# Recognition of a Paenibacillus DUF7674 protein by an antibody Fv

The surface covered by the antibody on this DUF7674 domain-containing protein from Paenibacillus is built from helices and an acidic loop. Carboxylates are plentiful, with histidines and small hydrophobic patches lying among them.

Target sequence: MTHLQEEWEHLMLARLEDRFPVFDHVYELDDDLVYVRYGGFGSFVQAVIHLATHGSEIEDSLHIQIIKSAYTDRRRLEQELRRIFQFVEELFQDSDERTRDILNCCIFEALMGSKTAEKVLFQYVSAEIAAYYKSIHW

Starting Fv: VH: EVQLVESGGGLVQPGGSLRLSCAASGFDVLDYKMHWVRQAPGKGLEWVAAIRTLRGKTYYADSVKGRFTISADTSKNTAYLQMNSLRAEDTAVYYCSRKMSRRGLDVWGQGTLVTVSS VL: DIQMTQSPSSLSASVGDRVTITCRASQDIRDKLAWYQQKPGKAPKLLIYSRGYLQSGVPSRFSGSRSGTDFTLTISSLQPEDFATYYCQQYYSYPATFGQGTKVEIK

All structures and outcomes here are predictions from a structural model, plausible but untested by experiment.

Numbering is sequential along each chain rather than by an antibody scheme. Binder residues carry the label VH or VL, and unlabelled residues belong to the target. Each variant is compared with the parent sequence, the best design up to that point.

## VH D28T + VH R102P

VH D28, in CDR-H1, forms a salt bridge with target R76. VH R102, in CDR-H3, hydrogen-bonds to H10, rests against L13 and pairs with E17. The variant is strongly disfavored by the calculation and has no reliable binding pose. Both changes remove a charge, and proline also restricts the backbone, so either could be responsible.

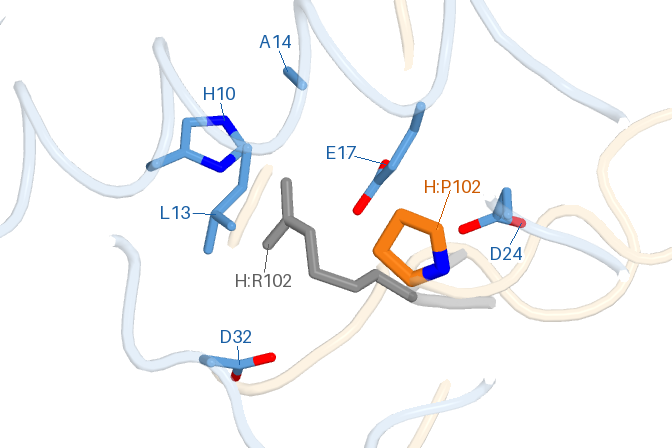
VH R102P, laid onto the parent pose near target H10, L13 and E17, with the old side chain gray, the new one orange and target residues blue. Dashes in these pictures mark polar contacts in a single prediction; the text goes by what most predictions agree on, which may be fewer bonds.

## VH D28E + VH L54F

The first change lengthens the acid paired with R76. The second enlarges VH L54, a CDR-H2 residue lying against H25 and A70. The calculation disfavors the pair. The glutamate only grazes R76, while the phenylalanine contacts H25 and V26 instead of H25 and A70. The lost salt bridge, the bulkier ring or both may explain the cost.

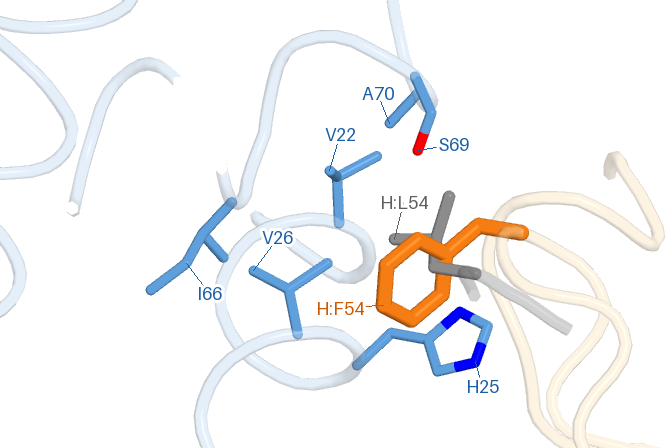
VH L54F beside target H25, V26 and A70.

## VH D31S + VH L54I

VH D31 touches P21 and V22, bridges to R76 and hydrogen-bonds through its backbone to H25. VH L54 covers H25 and A70. The calculation is indifferent to this variant, and the parent stays. Serine retains only the P21 contact, while isoleucine meets H25, V26 and I66. Both changes may be tolerated, or new hydrophobic packing may offset the lost polar contacts.

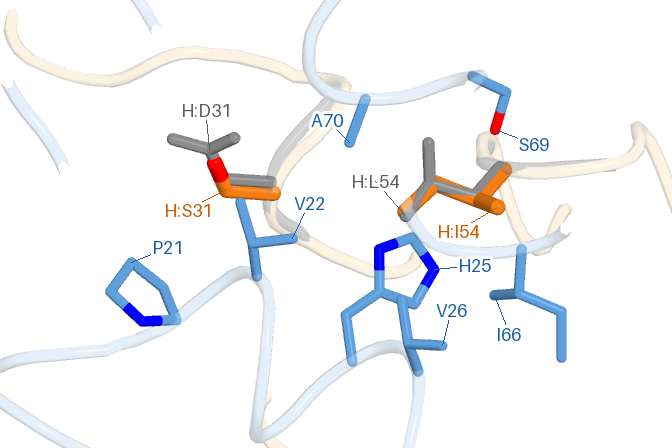
VH L54I and VH D31S with target P21, H25, V26 and I66.

## VH Y32L + VH L54Q

VH Y32 lies against P21 and makes a backbone hydrogen bond to H25, which VH L54 also touches. Replacing both is heavily disfavored, and no dependable pose emerges. Losing the aromatic ring while putting a polar amide on a largely nonpolar patch may undermine the grip around H25.

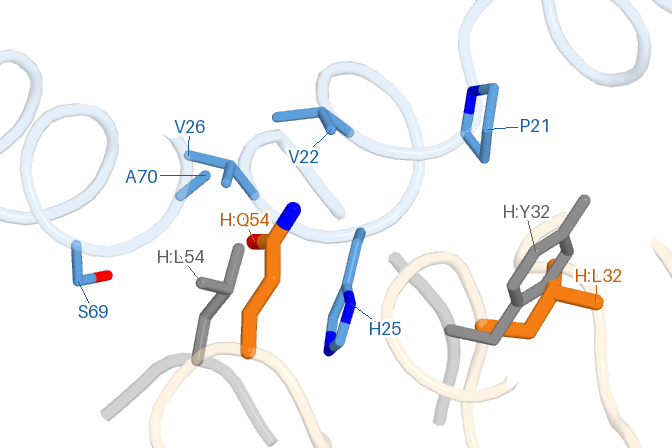
VH L54Q and VH Y32L near target P21, H25 and A70.

## VH R52I + VH L54F

VH R52 bonds to the H25 backbone and forms a salt bridge with E28, close to where VH L54 meets H25 and A70. This combination is disfavored by the calculation. Isoleucine finds no lasting partner. Phenylalanine reaches V22, V26, I66 and A70, with a backbone bond to S69, but VH L30 loses its bond to H25. The broader packing apparently fails to repay the polar losses.

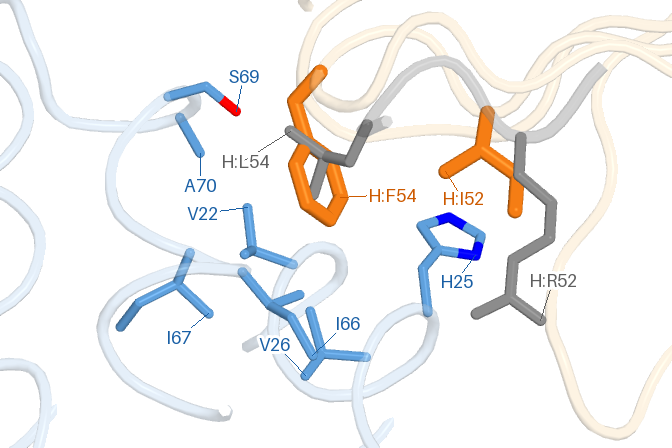
VH L54F and VH R52I near target V22, H25, V26, I66 and A70.

## VL D31N

VL D31, in CDR-L1, sits close to the like-charged target D32. Exchanging it for the neutral amide is neither favored nor disfavored, and the change is not kept. Asparagine makes no persistent target contact, so relieving this repulsion seems to offer little by itself.

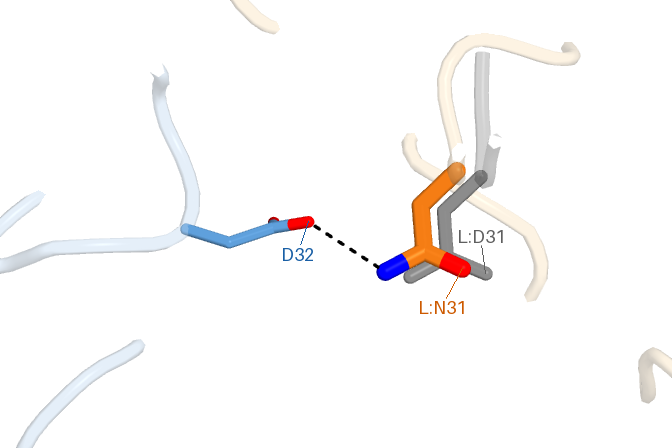
VL D31N near target D32.

## VL Y49F + VL Y92W

Framework residue VL Y49 rests on H10, whereas VL Y92, in CDR-L3, has no regular partner. The calculation rates the variant about level with the parent, which is retained. Phenylalanine preserves the H10 contact and tryptophan reaches D30, but VH R52 loses its bond to the H25 backbone. The added aromatic surface brings no evident net benefit.

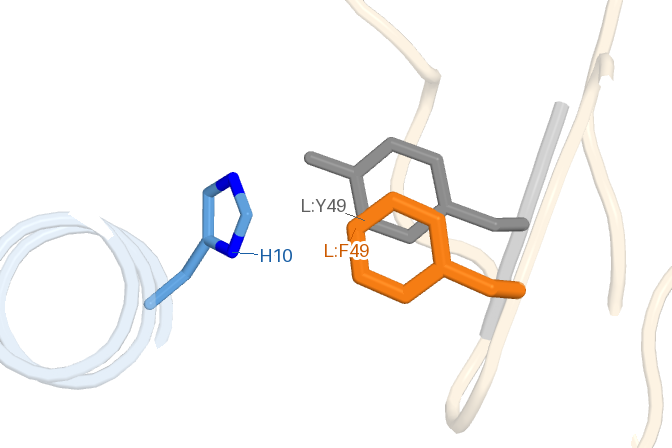
VL Y49F against target H10.

## VH M100L + VH R102L

Both CDR-H3 residues touch E17. VH M100 packs against it, while VH R102 forms a salt bridge with it and also contacts H10 and L13. The double change is favored by the calculation and becomes the parent sequence.

VH L100 still rests on E17, and VH L102 covers L13 and A14. The salt bridge disappears, but the backbones of VH S101, VH L102 and VH R103 now all hydrogen-bond to E17, and VL Y49 bonds to H10. The leucines probably seat the loop so that its main chain can engage the glutamate, although their separate contributions are unknown.

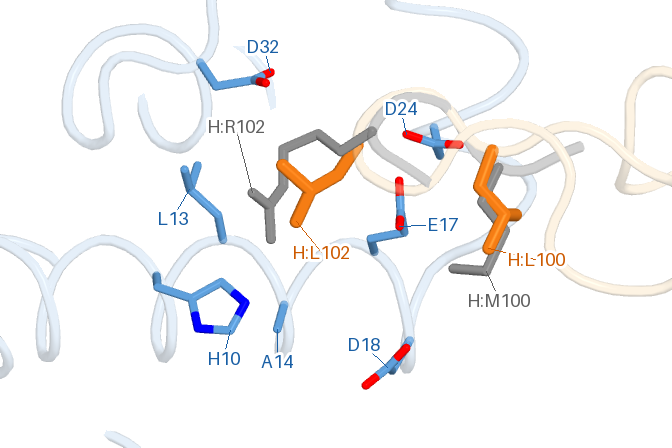
VH R102L and VH M100L with target H10, L13, A14 and E17.

## VH L100V + VH L102I

Beta-branched residues replace the leucines that lie on E17 and on L13 and A14. The calculation disfavors them. Isoleucine touches H10, L13, A14 and E17, but valine scarcely reaches the target, and the backbone bonds from VH S101 and VH R103 to E17 vanish. Side-chain shape, beyond hydrophobicity, seems to matter for positioning this loop.

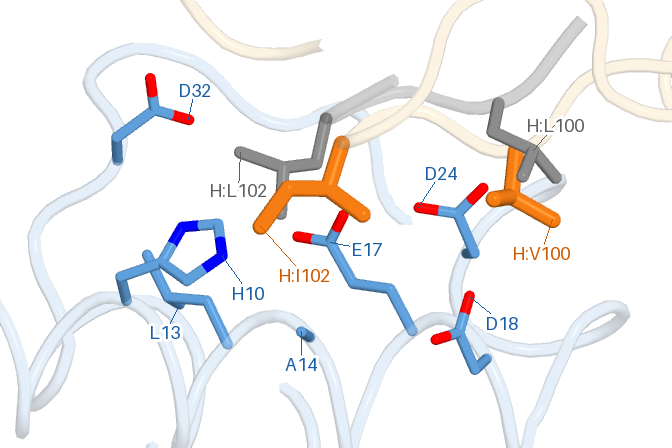
VH L102I and VH L100V near target H10, L13, A14 and E17.

## VL K32S

VL K32 forms a salt bridge with D32 in the acidic loop. Serine in its place is sharply disfavored. It holds no target contact, and VH Y32 also loses its bond to H25. Since this is the only change, the position very likely needs a long, positively charged side chain.

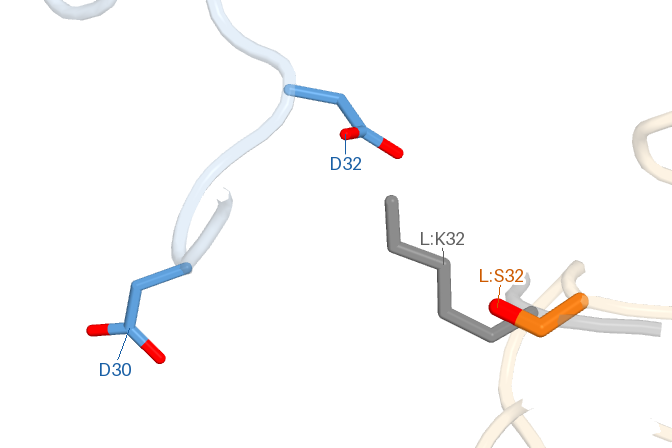
VL K32S near target D30 and D32.

## VH L100G

This change strips away the leucine side chain that lies against E17. The result is strongly disfavored by the calculation. Glycine merely brushes E17 and D24, and the loss of packing, perhaps with added flexibility, probably leaves CDR-H3 poorly supported.

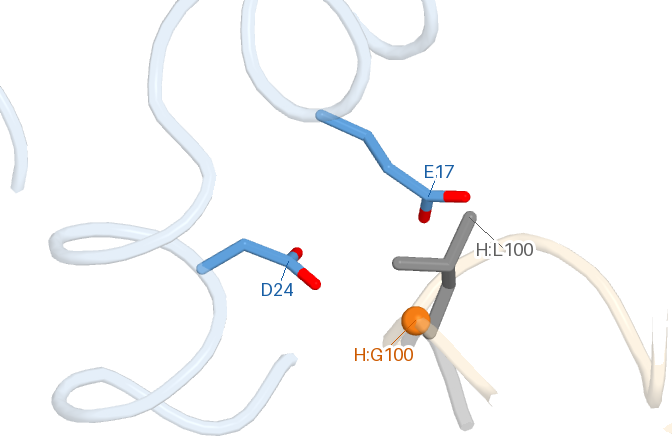
VH L100G near target E17 and D24.

## VH R55K + VL K32R

Two basic residues trade identities: VH R55, which lies against I66, and VL K32, the partner of D32. The calculation favors the exchange, and both changes enter the parent sequence.

VH K55 keeps the I66 contact. VL R32 maintains the salt bridge and also packs against L29, as VH S101 now does, while VL R30 gains a salt bridge to D30. Fuller engagement of the acidic loop is a plausible explanation, but neither change is tested alone.

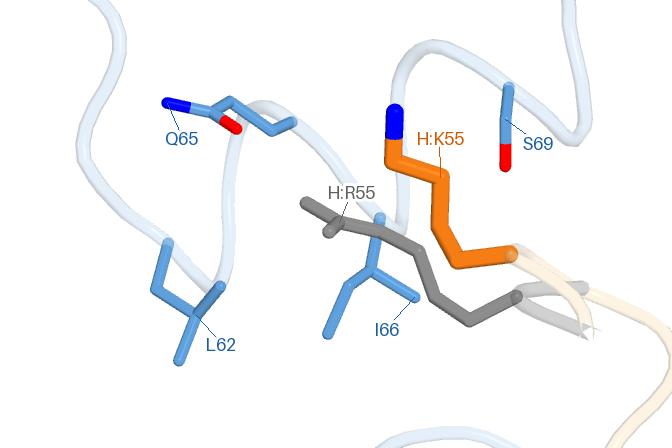
VH R55K beside target I66 and S69.

## VL D31G

VL D31 still faces the like charge of D32, now with an arginine as its neighbor in the chain. Glycine here is favored by the calculation and is carried forward. It has no stable target contact itself, but VL R32 gains a hydrogen bond to the D30 backbone. Because asparagine made no difference in an earlier parent, charge removal is probably only part of the reason. Glycine may also give the arginine room or backbone freedom to settle.

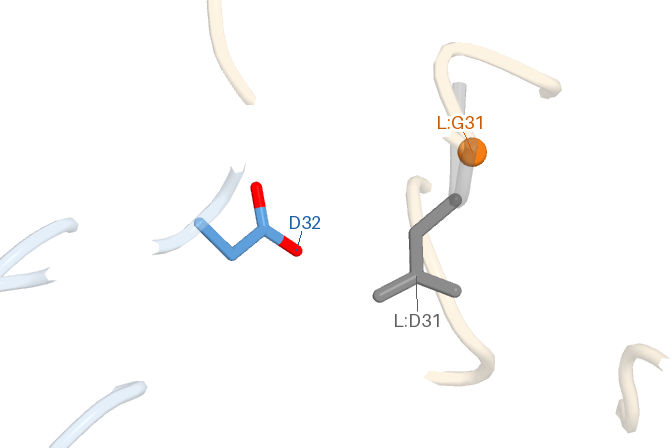
VL D31G near target D32.

## VH L100M + VH L102R

These changes restore the starting CDR-H3. In the parent, VH L100 contacts E17, and VH L102 covers L13, A14 and L29 while bonding to E17 through its backbone. The reversion is disfavored by a wide margin. Arginine regains its H10 hydrogen bond and E17 salt bridge, but VH S101 loses hydrogen bonds to E17 and D24. This supports the inference that a well-seated loop is worth more here than an additional ion pair.

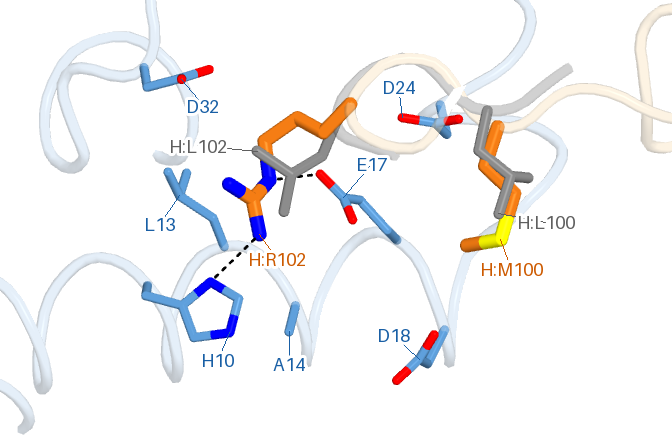
VH L102R and VH L100M with target H10, L13, E17 and D24.

## VH L30F + VL R51G

VH L30 makes a backbone bond to H25, and VL R51, in CDR-L2, bridges to E9 and D32. The calculation disfavors this variant. Phenylalanine keeps the bond and adds packing on S69 and A70, but VH R52 and VH L54 lose touch with I66. Glycine gives up both salt bridges. The cost could arise at either site.

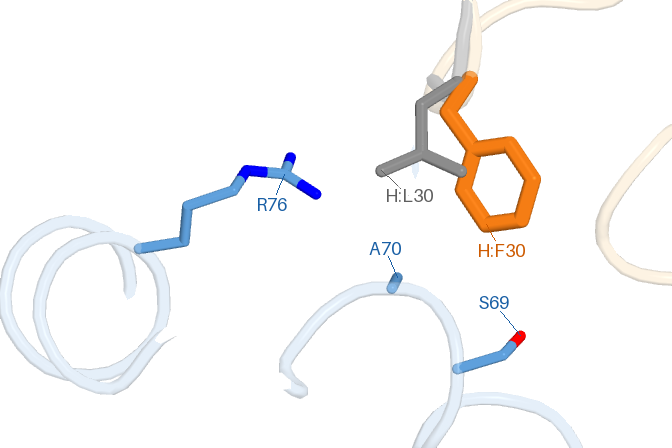
VH L30F near target S69, A70 and R76.

## VH L54S

VH L54 now packs against H25, I66 and A70. Serine is strongly disfavored by the calculation, and the complex has no trustworthy pose. A small polar group presumably cannot cover this patch. That reading agrees with the poor glutamine variant and the tolerated isoleucine variant, though both carried a second change.

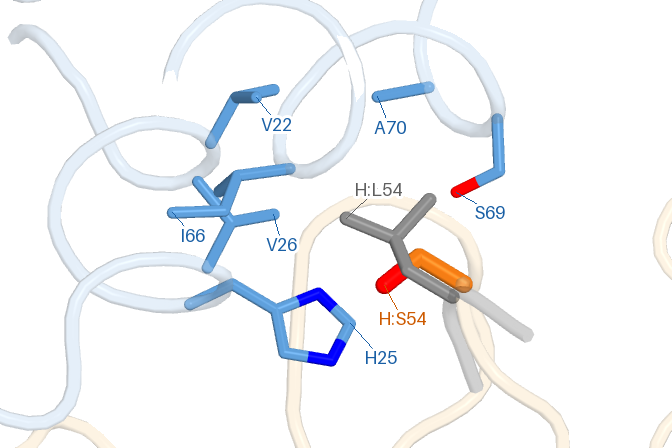
VH L54S near target H25, I66 and A70.

## What the target asks of a binder

The best design combines VH R55K + VH M100L + VH R102L with VL D31G + VL K32R. The calculation favors it greatly over the starting Fv and models its interface with confidence.

Final Fv: VH: EVQLVESGGGLVQPGGSLRLSCAASGFDVLDYKMHWVRQAPGKGLEWVAAIRTLKGKTYYADSVKGRFTISADTSKNTAYLQMNSLRAEDTAVYYCSRKLSLRGLDVWGQGTLVTVSS VL: DIQMTQSPSSLSASVGDRVTITCRASQDIRGRLAWYQQKPGKAPKLLIYSRGYLQSGVPSRFSGSRSGTDFTLTISSLQPEDFATYYCQQYYSYPATFGQGTKVEIK

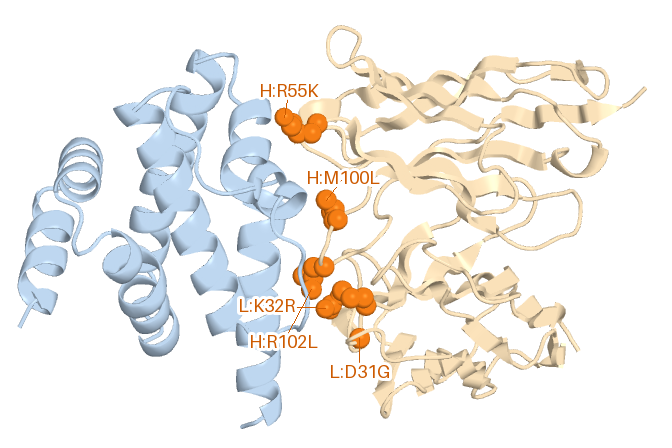
The final complex, with the target pale blue, the binder pale orange and side chains that differ from the start as orange spheres.

The predictions favor a mixture of aliphatic packing and well-placed charge. In CDR-H3, they prefer leucines at VH 100 and VH 102, lying on E17 and the L13/A14 patch, with the loop backbone bonding to E17 and VH R103 pairing with E17 and D18. VH 54 suits a medium-sized aliphatic residue against H25, I66 and A70. Nearby, the favored designs retain the CDR-H1 contacts with P21 and H25 and the pairing of VH D28 with R76.

On the light chain, the predictions favor long basic side chains facing the acidic loop. VL R32 is supported by VL R30 and VL R51, with glycine at VL 31.

The clearest things to avoid are small residues at VH 54, VH 100 and VL 32, each strongly disfavored as a single change. Extra contacts from larger aromatics bring no predicted gain in the combinations tried. Despite the acidic surface, the calculation also prefers the leucine pair in CDR-H3 to methionine and arginine, even though that costs a salt bridge.